The target is chitinase-3-like protein 1 from Spiruromorpha, a group of nematodes. Its site combines a loop carrying two tryptophans with neighbouring helices, and the binder is a 120-residue nanobody. Nothing here has been made or assayed: all structures and outcomes are computed.

Target sequence: MHFHFKGEGKFLPENIPNGLCTHILYAFAKVDELGDSKPFEWNDEDTEWSKGMYSAVTKLRETNPGLKVLLSYGGYNFGSAIFTGIAKSAQKTERFIKSAIAFLRKNNFDGFDLDWEYPVGVAEEHAKLVEAMKTAFVEEAKTSGKQRLLLTAAVSAGKGTIDGSYNV

Starting nanobody: EVQLAESGGGLVEPGGSLRLSCAASGRISNFDTMGWGRQAPGKQRELVATIFSNGLAVYVDSVKGRFTISRDNAKNTVYLQMNSLKPEDTAVYYCNAAKKSPDGGGKVSWGQGTQVTVSS

The predicted pose of the binder on its target:
């Protein structure tokens, strides 16, 4: 069972039954036109005076062994324009992937969920971006010695595979 | 501007318990987070616990399992239940409330603090 937790609605994950969820896709992070990852809300990341929501959701792993928590980028309101620009530029793609990896590791996420809504007319660019991300996550795991970051992406009205296999 | 008033501090023996209260002058539901920090003599103020408007709570490692933050929106009050107190918990404890500022960052308000002393 996958639990989808979206930050926009301030949904309460406190009622998650122990042992029933294997993955949480937490929404959202966003990305700028240069490819840099950004928090969606001011209180997603920790501050000097408070823990952030990213810390709160990733902490659920302490009471739910085996739970994986992925950060979802994009969504309907974010749209497609920035992802399209990134995917069409090798320089922005490289910057985006580096920034995303650093952002996920900084905030202790287990992986990345690409919620690109929608890659209309850019299916090849979308597929190339996903493959580049998959390759980079494999290489990052080798270099860091950490467990590989998971990658999921939507392929239709539903989500794609959680472990980064994406079939168009 | 919200005013925050902490209470419930005092002197307690190691292993004892205290419950701190933080009464707000306004609706705490208007804030994205409420929380507690503490400052020991000669040290920087450190985070203790944060509670979100949705009820989710997060703790620093040094108090996990011993402290519980809670909120009562009807009373506009946030609590910190402190169990199994240790001498290293001795500090002034400050309540905070934070919300999104117009510039997109956070705006935090702090109380004046309540002293907790755990005598060894």
């Amino acid at each position: 069972m996958h639990f989808h937790f979206k930050g926009e609605g301030k949904f309460l994950p406190e009622n998650i039954p122990n042992g029933l969820c294997t993955h949480i896709l937490y929404a959202f992070a966003k990305v700028d036109e240069l490819g840099d990852s950004k928090p969606f809300e001011w209180n997603d990341e920790d501050t000097e005076w408070s823990k952030g929501m990213y810390s709160a959701v990733t902490k659920l792993r302490e009471t739910n062994p085996g739970l994986k928590v992925l950060l979802s980028y994009g969504g309907y309101n974010f749209g497609s324009a920035i992802f399209t620009g990134i995917a069409k530029s090798a320089q922005k793609t490289e910057r985006f992937i580096k920034s995303a990896i650093a952002f996920l590791r900084k905030n202790n996420f287990d992986g990345f969920d690409l919620d690109w809504e929608y890659p209309v007319g850019v299916a090849e660019e979308h597929a190339k971006l996903v493959e580049a991300m998959k390759t980079a996550f494999v290489e990052e795991a080798k270099t860091s010695g950490k467990q590989r970051l998971l990658l999921t992406a939507a392929v239709s009205a539903g989500k794609g595979t959680i472990d980064g296999s994406y079939n168009v | 501007e919200v005013q925050l008033a902490e209470s419930g501090g005092g002197l307690v023996e190691p292993g004892g318990s205290l419950r701190l209260s933080c009464a707000a002058s306004g609706r705490i539901s208007n804030f994205d987070t409420m929380g507690w920090g503490r400052q020991a003599p000669g040290k920087q103020r450190e985070l203790v616990a944060t509670i979100f408007s949705n009820g989710l709570a997060v703790y620093v490692d040094s108090v996990k399992g011993r402290f519980t933050i809670s909120r009562d929106n009807a009373k506009n009050t946030v609590y910190l239940q402190m169990n199994s107190l240790k001498p290293e918990d001795t500090a002034v404890y400050y309540c905070n409330a934070a919300k999104k500022s117009p510039d997109g960052g956070g705006k935090v308000s702090w109380g004046q603090g309540t002293q907790v002393t755990v005598s060894s």

Numbering runs sequentially along each chain rather than by an antibody scheme. Each round replaces nanobody residues in the baseline, the best design so far.

## Round 1

Asn54Glu/Val58Lys/Asn96Gln alters CDR2 and CDR3. Asn54 and Asn96 hydrogen-bond to the backbones of target Phe11 and Trp49, respectively, while Val58 rests against target Lys51, Ala56 and Lys59.

The variant is predicted to bind far worse, with no reliable pose. A lysine between two target lysines may be repelled, and longer side chains may misplace both hydrogen bonds.

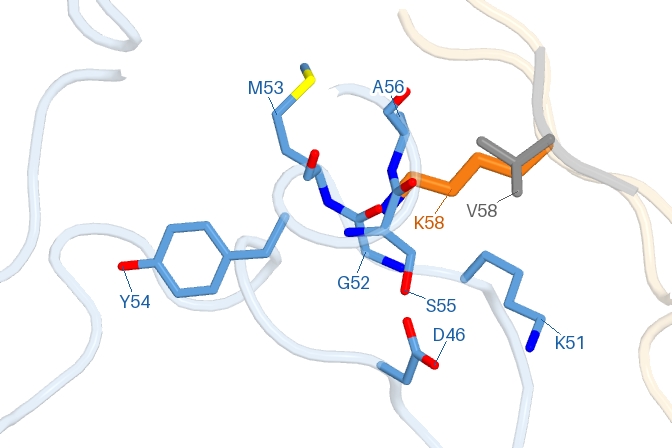
Val58Lys on the baseline pose near target Lys51, Ser55 and Ala56, with the old side chain gray, the new one orange and target residues blue. In every panel, a dashed line is a polar contact in that particular model; the description keeps to bonds found in a majority of the models.

## Round 2

In Asn54Leu/Gly55Leu/Gly104Lys, Asn54 is again the partner of target Phe11; Gly55 (CDR2) grazes target Leu12, and Gly104 (CDR3) grazes target Trp42.

The modelled interaction gets much weaker, and its geometry is uncertain. Leucine's side chain cannot hydrogen-bond, and replacing two glycines may restrict the loops.

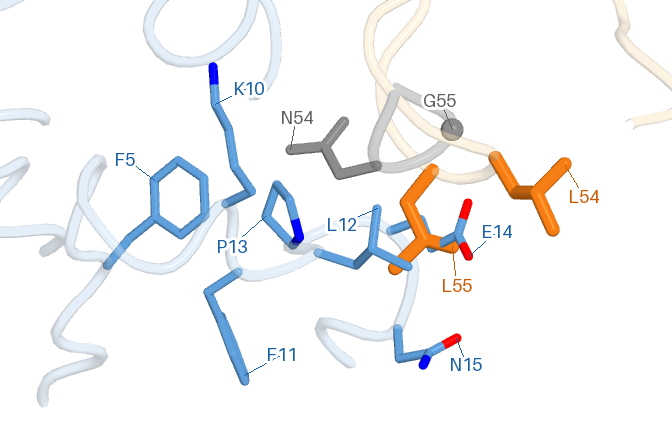
Asn54Leu/Gly55Leu on the baseline pose beside target Phe11, Leu12 and Pro13.

## Round 3

Leu56Val/Lys99Ile/Gly104Arg shortens a CDR2 residue lying against target Pro13 and Ala56, and changes two CDR3 residues that skim target Trp42.

This design underperforms badly in silico. Val56 meets target Leu12 and Met53, Ile99 still skims Trp42, and Arg104 finds no lasting partner. Binder Asn54 gains a hydrogen bond to the backbone of target Lys10. These contacts do not explain so large a loss.

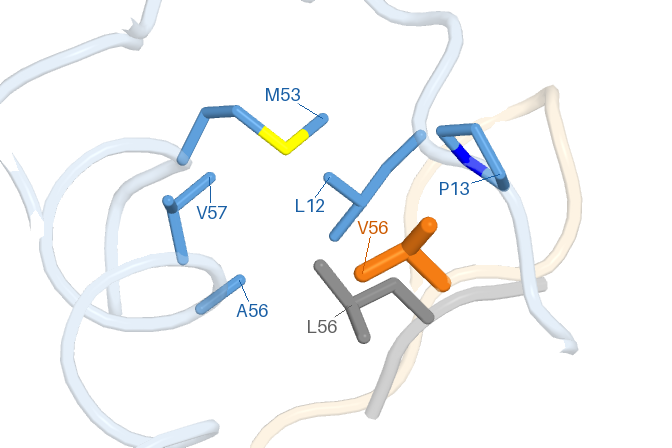
Leu56Val among target Leu12, Pro13, Met53 and Ala56.

## Round 4

Thr33Gln/Leu56Val pairs the same shortening beside target Pro13 and Ala56 with a CDR1 change. Thr33 only just reaches target Trp42, Asn43 and Ser50.

The pair is predicted to bind better and becomes the baseline. Gln33 lies against Trp42 and hydrogen-bonds to Asn43 and Ser50, while Val56 contacts target Pro13 and Met53. Binder Phe52 gains contact with target Asn43, although binder Thr50 and Asn96 lose their hydrogen bonds to the target backbone. Glutamine's longer reach plausibly helps, but neither replacement is tried alone.

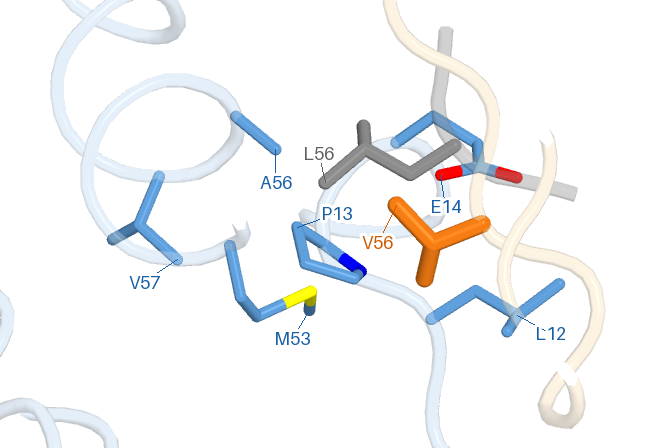
Leu56Val beside target Pro13, Met53 and Ala56.

## Round 5

Asn96Asp/Gly105Lys/Gly106Leu changes three CDR3 residues with marginal contacts: Asn96 with target Trp49, and both glycines with target Trp42.

The combination is predicted to be severely damaging. The nanobody adopts a different pose, with Leu106 against target Leu20 and Pro65, Asp96 brushing target Gly19 and Lys105 unengaged. Added bulk and charge may prevent CDR3 from settling beside the tryptophans.

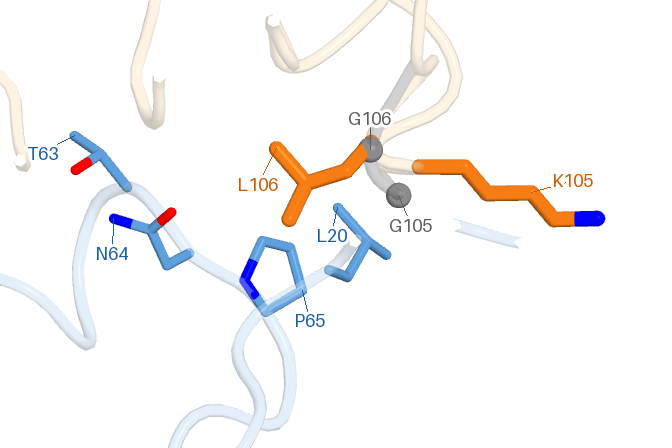
Gly105Lys/Gly106Leu near target Leu20 and Pro65, with the old binder laid onto the new pose.

## Round 6

Thr50Gly/Phe52Asp/Asn54Gln lies entirely in CDR2. Thr50 hydrogen-bonds to target Ser50, Phe52 covers target Asn43, Gly52 and Met53, and Asn54 lightly touches target Gly7, Gly9, Leu12 and Met53.

The variant is predicted to bind far more weakly, and no dependable complex emerges. Losing a hydroxyl while exchanging an aromatic ring for a charge probably removes both polar and nonpolar support.

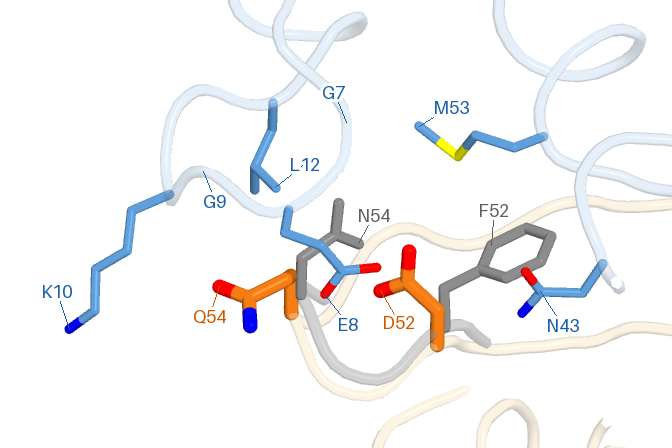
Phe52Asp/Asn54Gln on the baseline pose near target Leu12, Asn43 and Met53.

## Round 7

Asp32Asn/Gly106Thr involves two neighbours of target Trp42. Asp32 (CDR1) lies against it and forms a hydrogen bond, whereas Gly106 makes glancing contact.

Predicted binding is much worse, with no trustworthy pose. A neutral amide may accept the tryptophan's ring NH less well than a carboxylate, though Thr106 could also be responsible.

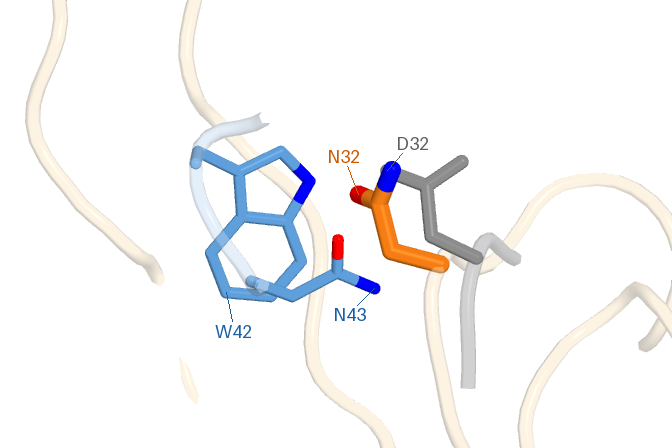
Asp32Asn on the baseline pose beside target Trp42 and Asn43.

## Round 8

Before Val58Ser/Asn96Tyr/Val108Pro, Val58 contacts target Lys51, Ala56 and Lys59. In CDR3, Asn96 grazes target Trp49 and Val108 rests on it.

The design underperforms in silico. The pose changes: Tyr96 and Pro108 contact target Trp42, and Ser58 has no stable partner. The new contacts apparently do not make up for the valines' packing.

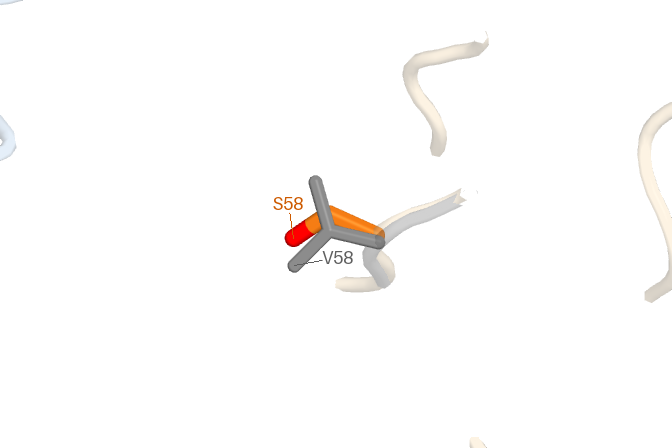
Val58Ser, with the old binder laid onto the new pose and no target residue near enough to draw.

## Round 9

Val56Asp/Val108Met replaces one valine against target Pro13 and Met53 and another against target Trp49.

The modelled interaction weakens sharply, leaving no credible pose. Burying aspartate in a nonpolar patch is a likely cost; methionine's share is unknown.

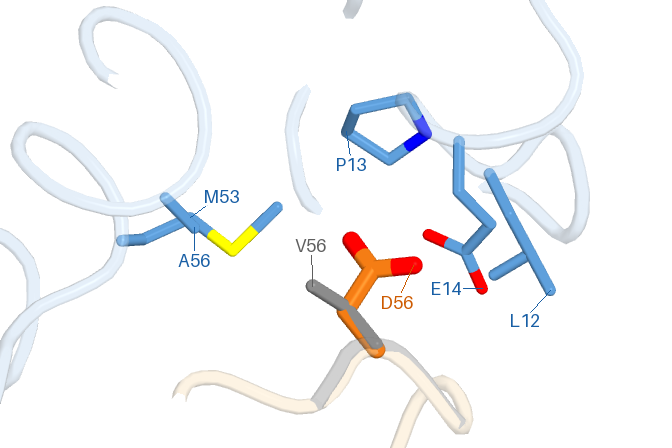
Val56Asp on the baseline pose near target Pro13 and Met53.

## Round 10

Asp32Asn/Thr50Lys/Val56Trp changes the hydrogen-bond partners of target Trp42 and Ser50, along with the valine on target Pro13 and Met53.

The trio is predicted to be highly damaging, and its placement is unresolved. Lysine and tryptophan may crowd the interface, with Lys50 also bringing positive charge near target Lys51.

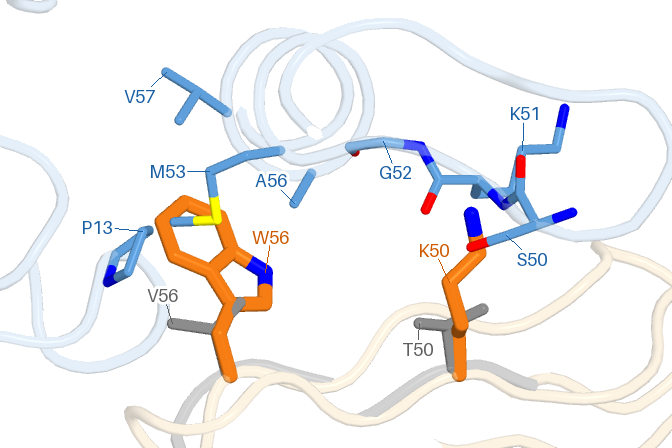
Thr50Lys/Val56Trp on the baseline pose near target Pro13, Ser50, Lys51 and Met53.

## Round 11

Asn54His/Gly55Ile/Gly105Asn concerns peripheral residues. Asn54 brushes target Leu12, Met53 and two glycines, Gly55 has no consistent contact, and Gly105 skims target Trp42.

The variant is predicted to bind worse. Ile55 reaches target Glu14, His54 is unengaged and Asn105 still skims Trp42. Binder Thr50 regains its hydrogen bond to the backbone of target Lys51, and binder Lys100 forms a salt bridge with target Glu41. However, binder Phe52, Val56 and Val58 lose target Asn43, Pro13 and Lys59, respectively, which may outweigh those gains.

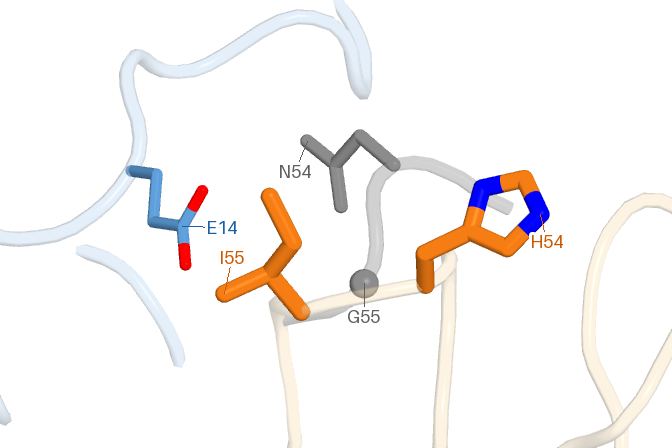
Asn54His/Gly55Ile with target Glu14, the old binder laid onto the new pose.

## Round 12

Gly55Thr/Tyr59Val/Gly106Pro also alters the periphery. Gly55 lacks a regular partner, Tyr59 (CDR2) brushes target Lys59, and Gly106 brushes target Trp42.

The modelled interaction gets stronger, and all three replacements carry forward. Thr55 contacts target Glu14 and hydrogen-bonds to its backbone, Pro106 lies against target Trp42 and Trp49, and Val59 stays marginal. Binder Thr50 switches its hydrogen bond from target Ser50 to the Lys51 backbone; binder Phe52 gains target Ala56, while binder Val56 loses target Pro13. Proline suits aromatic faces and may steady CDR3, but its contribution is not isolated.

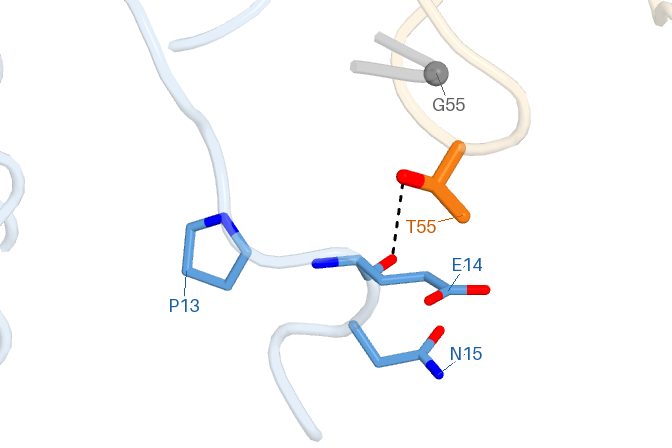
Gly55Thr near target Pro13, Glu14 and Asn15, with the old binder laid onto the new pose.

## Round 13

Asp32Asn/Thr50Val/Lys100Ile changes three polar contacts. Asp32 bonds to target Trp42 and Thr50 to the backbone of target Lys51, while Lys100 (CDR3) lies on Trp42 and pairs with target Glu41.

The design underperforms heavily in silico and has no convincing pose. Valine mimics threonine's shape without its hydroxyl, and isoleucine cannot form a salt bridge, so several polar links probably weaken together.

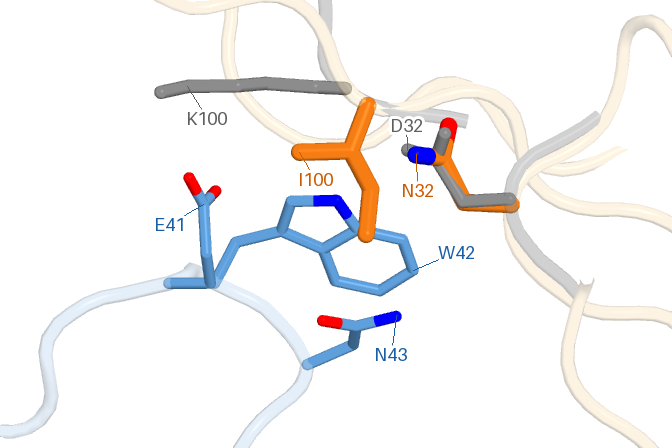
Asp32Asn/Lys100Ile on the baseline pose beside target Glu41, Trp42 and Asn43.

## Round 14

In Thr50Ser/Thr55Val/Ala98Leu, the threonines hydrogen-bond to the backbones of target Lys51 and Glu14, respectively, and Ala98 (CDR3) touches target Trp42 and Trp49.

The variant is predicted to bind much more weakly. Ser50 keeps the Lys51 contacts, while Val55 touches target Glu14, Asn15 and Ile16 without a hydrogen bond. Leu98 and binder Pro106 both lose Trp49, although binder Arg45 reaches it and binder Gln33 gains a bond to the Lys51 backbone. Leucine may be too large beside the tryptophans, and the missing hydroxyl at 55 may add to the cost.

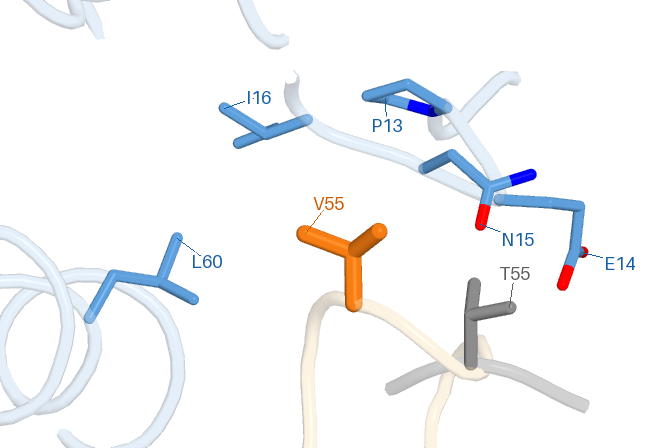
Thr55Val beside target Glu14, Asn15 and Ile16.

## Round 15

Thr50Lys/Asn96His/Pro106Asn replaces the threonine bonded to target Lys51, an asparagine grazing target Trp49 and the proline against both tryptophans.

Predicted binding falls steeply, with no well-defined pose. Charge repulsion near Lys51 and the loss of proline's ring are both plausible causes.

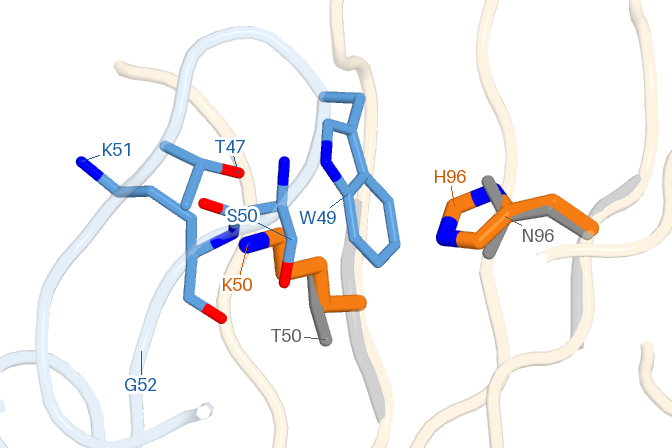
Thr50Lys/Asn96His on the baseline pose near target Trp49, Ser50 and Lys51.

## Round 16

Val56Leu/Ser101Gly/Lys107Tyr restores the original leucine where valine now contacts target Leu12 and Met53. Ser101 and Lys107, in CDR3, have no persistent target contacts.

The design is predicted to bind more tightly and becomes the baseline. Leu56 reaches target Ala56, Val57 and Leu60, and binder Val58 adds target Ser55. Gly101 and Tyr107 remain unengaged. Leucine may fit the helix better in this background, though indirect CDR3 effects cannot be excluded.

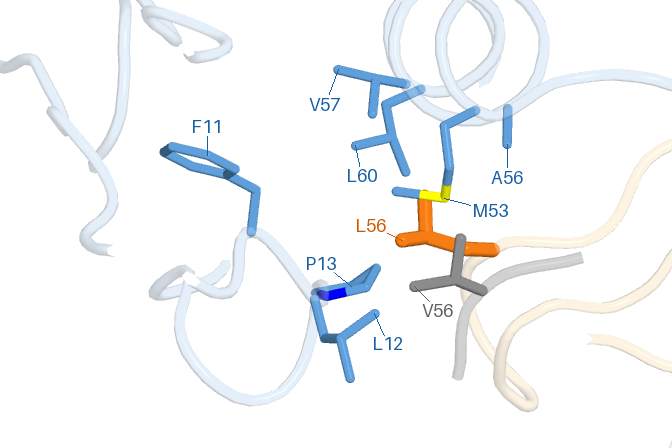
Val56Leu near target Met53, Ala56, Val57 and Leu60.

## The resulting design

Round 16 gives the best design, carrying Thr33Gln/Gly55Thr/Tyr59Val/Ser101Gly/Gly106Pro/Lys107Tyr. It is predicted to bind far better than the start, with a confidently modelled interface.

Final nanobody: EVQLAESGGGLVEPGGSLRLSCAASGRISNFDQMGWGRQAPGKQRELVATIFSNTLAVVVDSVKGRFTISRDNAKNTVYLQMNSLKPEDTAVYYCNAAKKGPDGGPYVSWGQGTQVTVSS

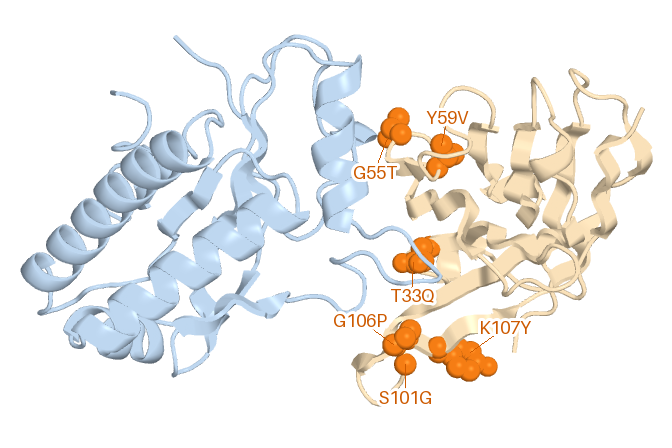
The final complex, with the target pale blue, the binder pale orange and side chains differing from the start as orange spheres.

## What this target wants

At target Trp42 and Trp49, the predictions favor compact nonpolar side chains from binder Ala98, Pro106 and Val108, supported by Lys100 and framework Leu47. They also favor precise polar partners: binder Asp32 for target Trp42, Gln33 for target Asn43 and Ser50, and a small hydroxyl-bearing residue at binder position 50 for the target Lys51 backbone.

Along the target helix containing Met53, Ala56 and Leu60, they favor an aromatic binder Phe52 and aliphatic Leu56 and Val58, with framework Lys64 pairing with target Glu62. Binder Thr55 is less certain, since its Glu14 bond is not among the final contacts.

The predictions argue against charges at binder positions 50, 52, 56 and 58, extra bulk at 98 and exchanging Asp32 for asparagine. Every variant replacing binder Asn54, Asn96, Gly104 or Gly105 also fares worse in silico. Because replacements always come in groups, these preferences remain inferences.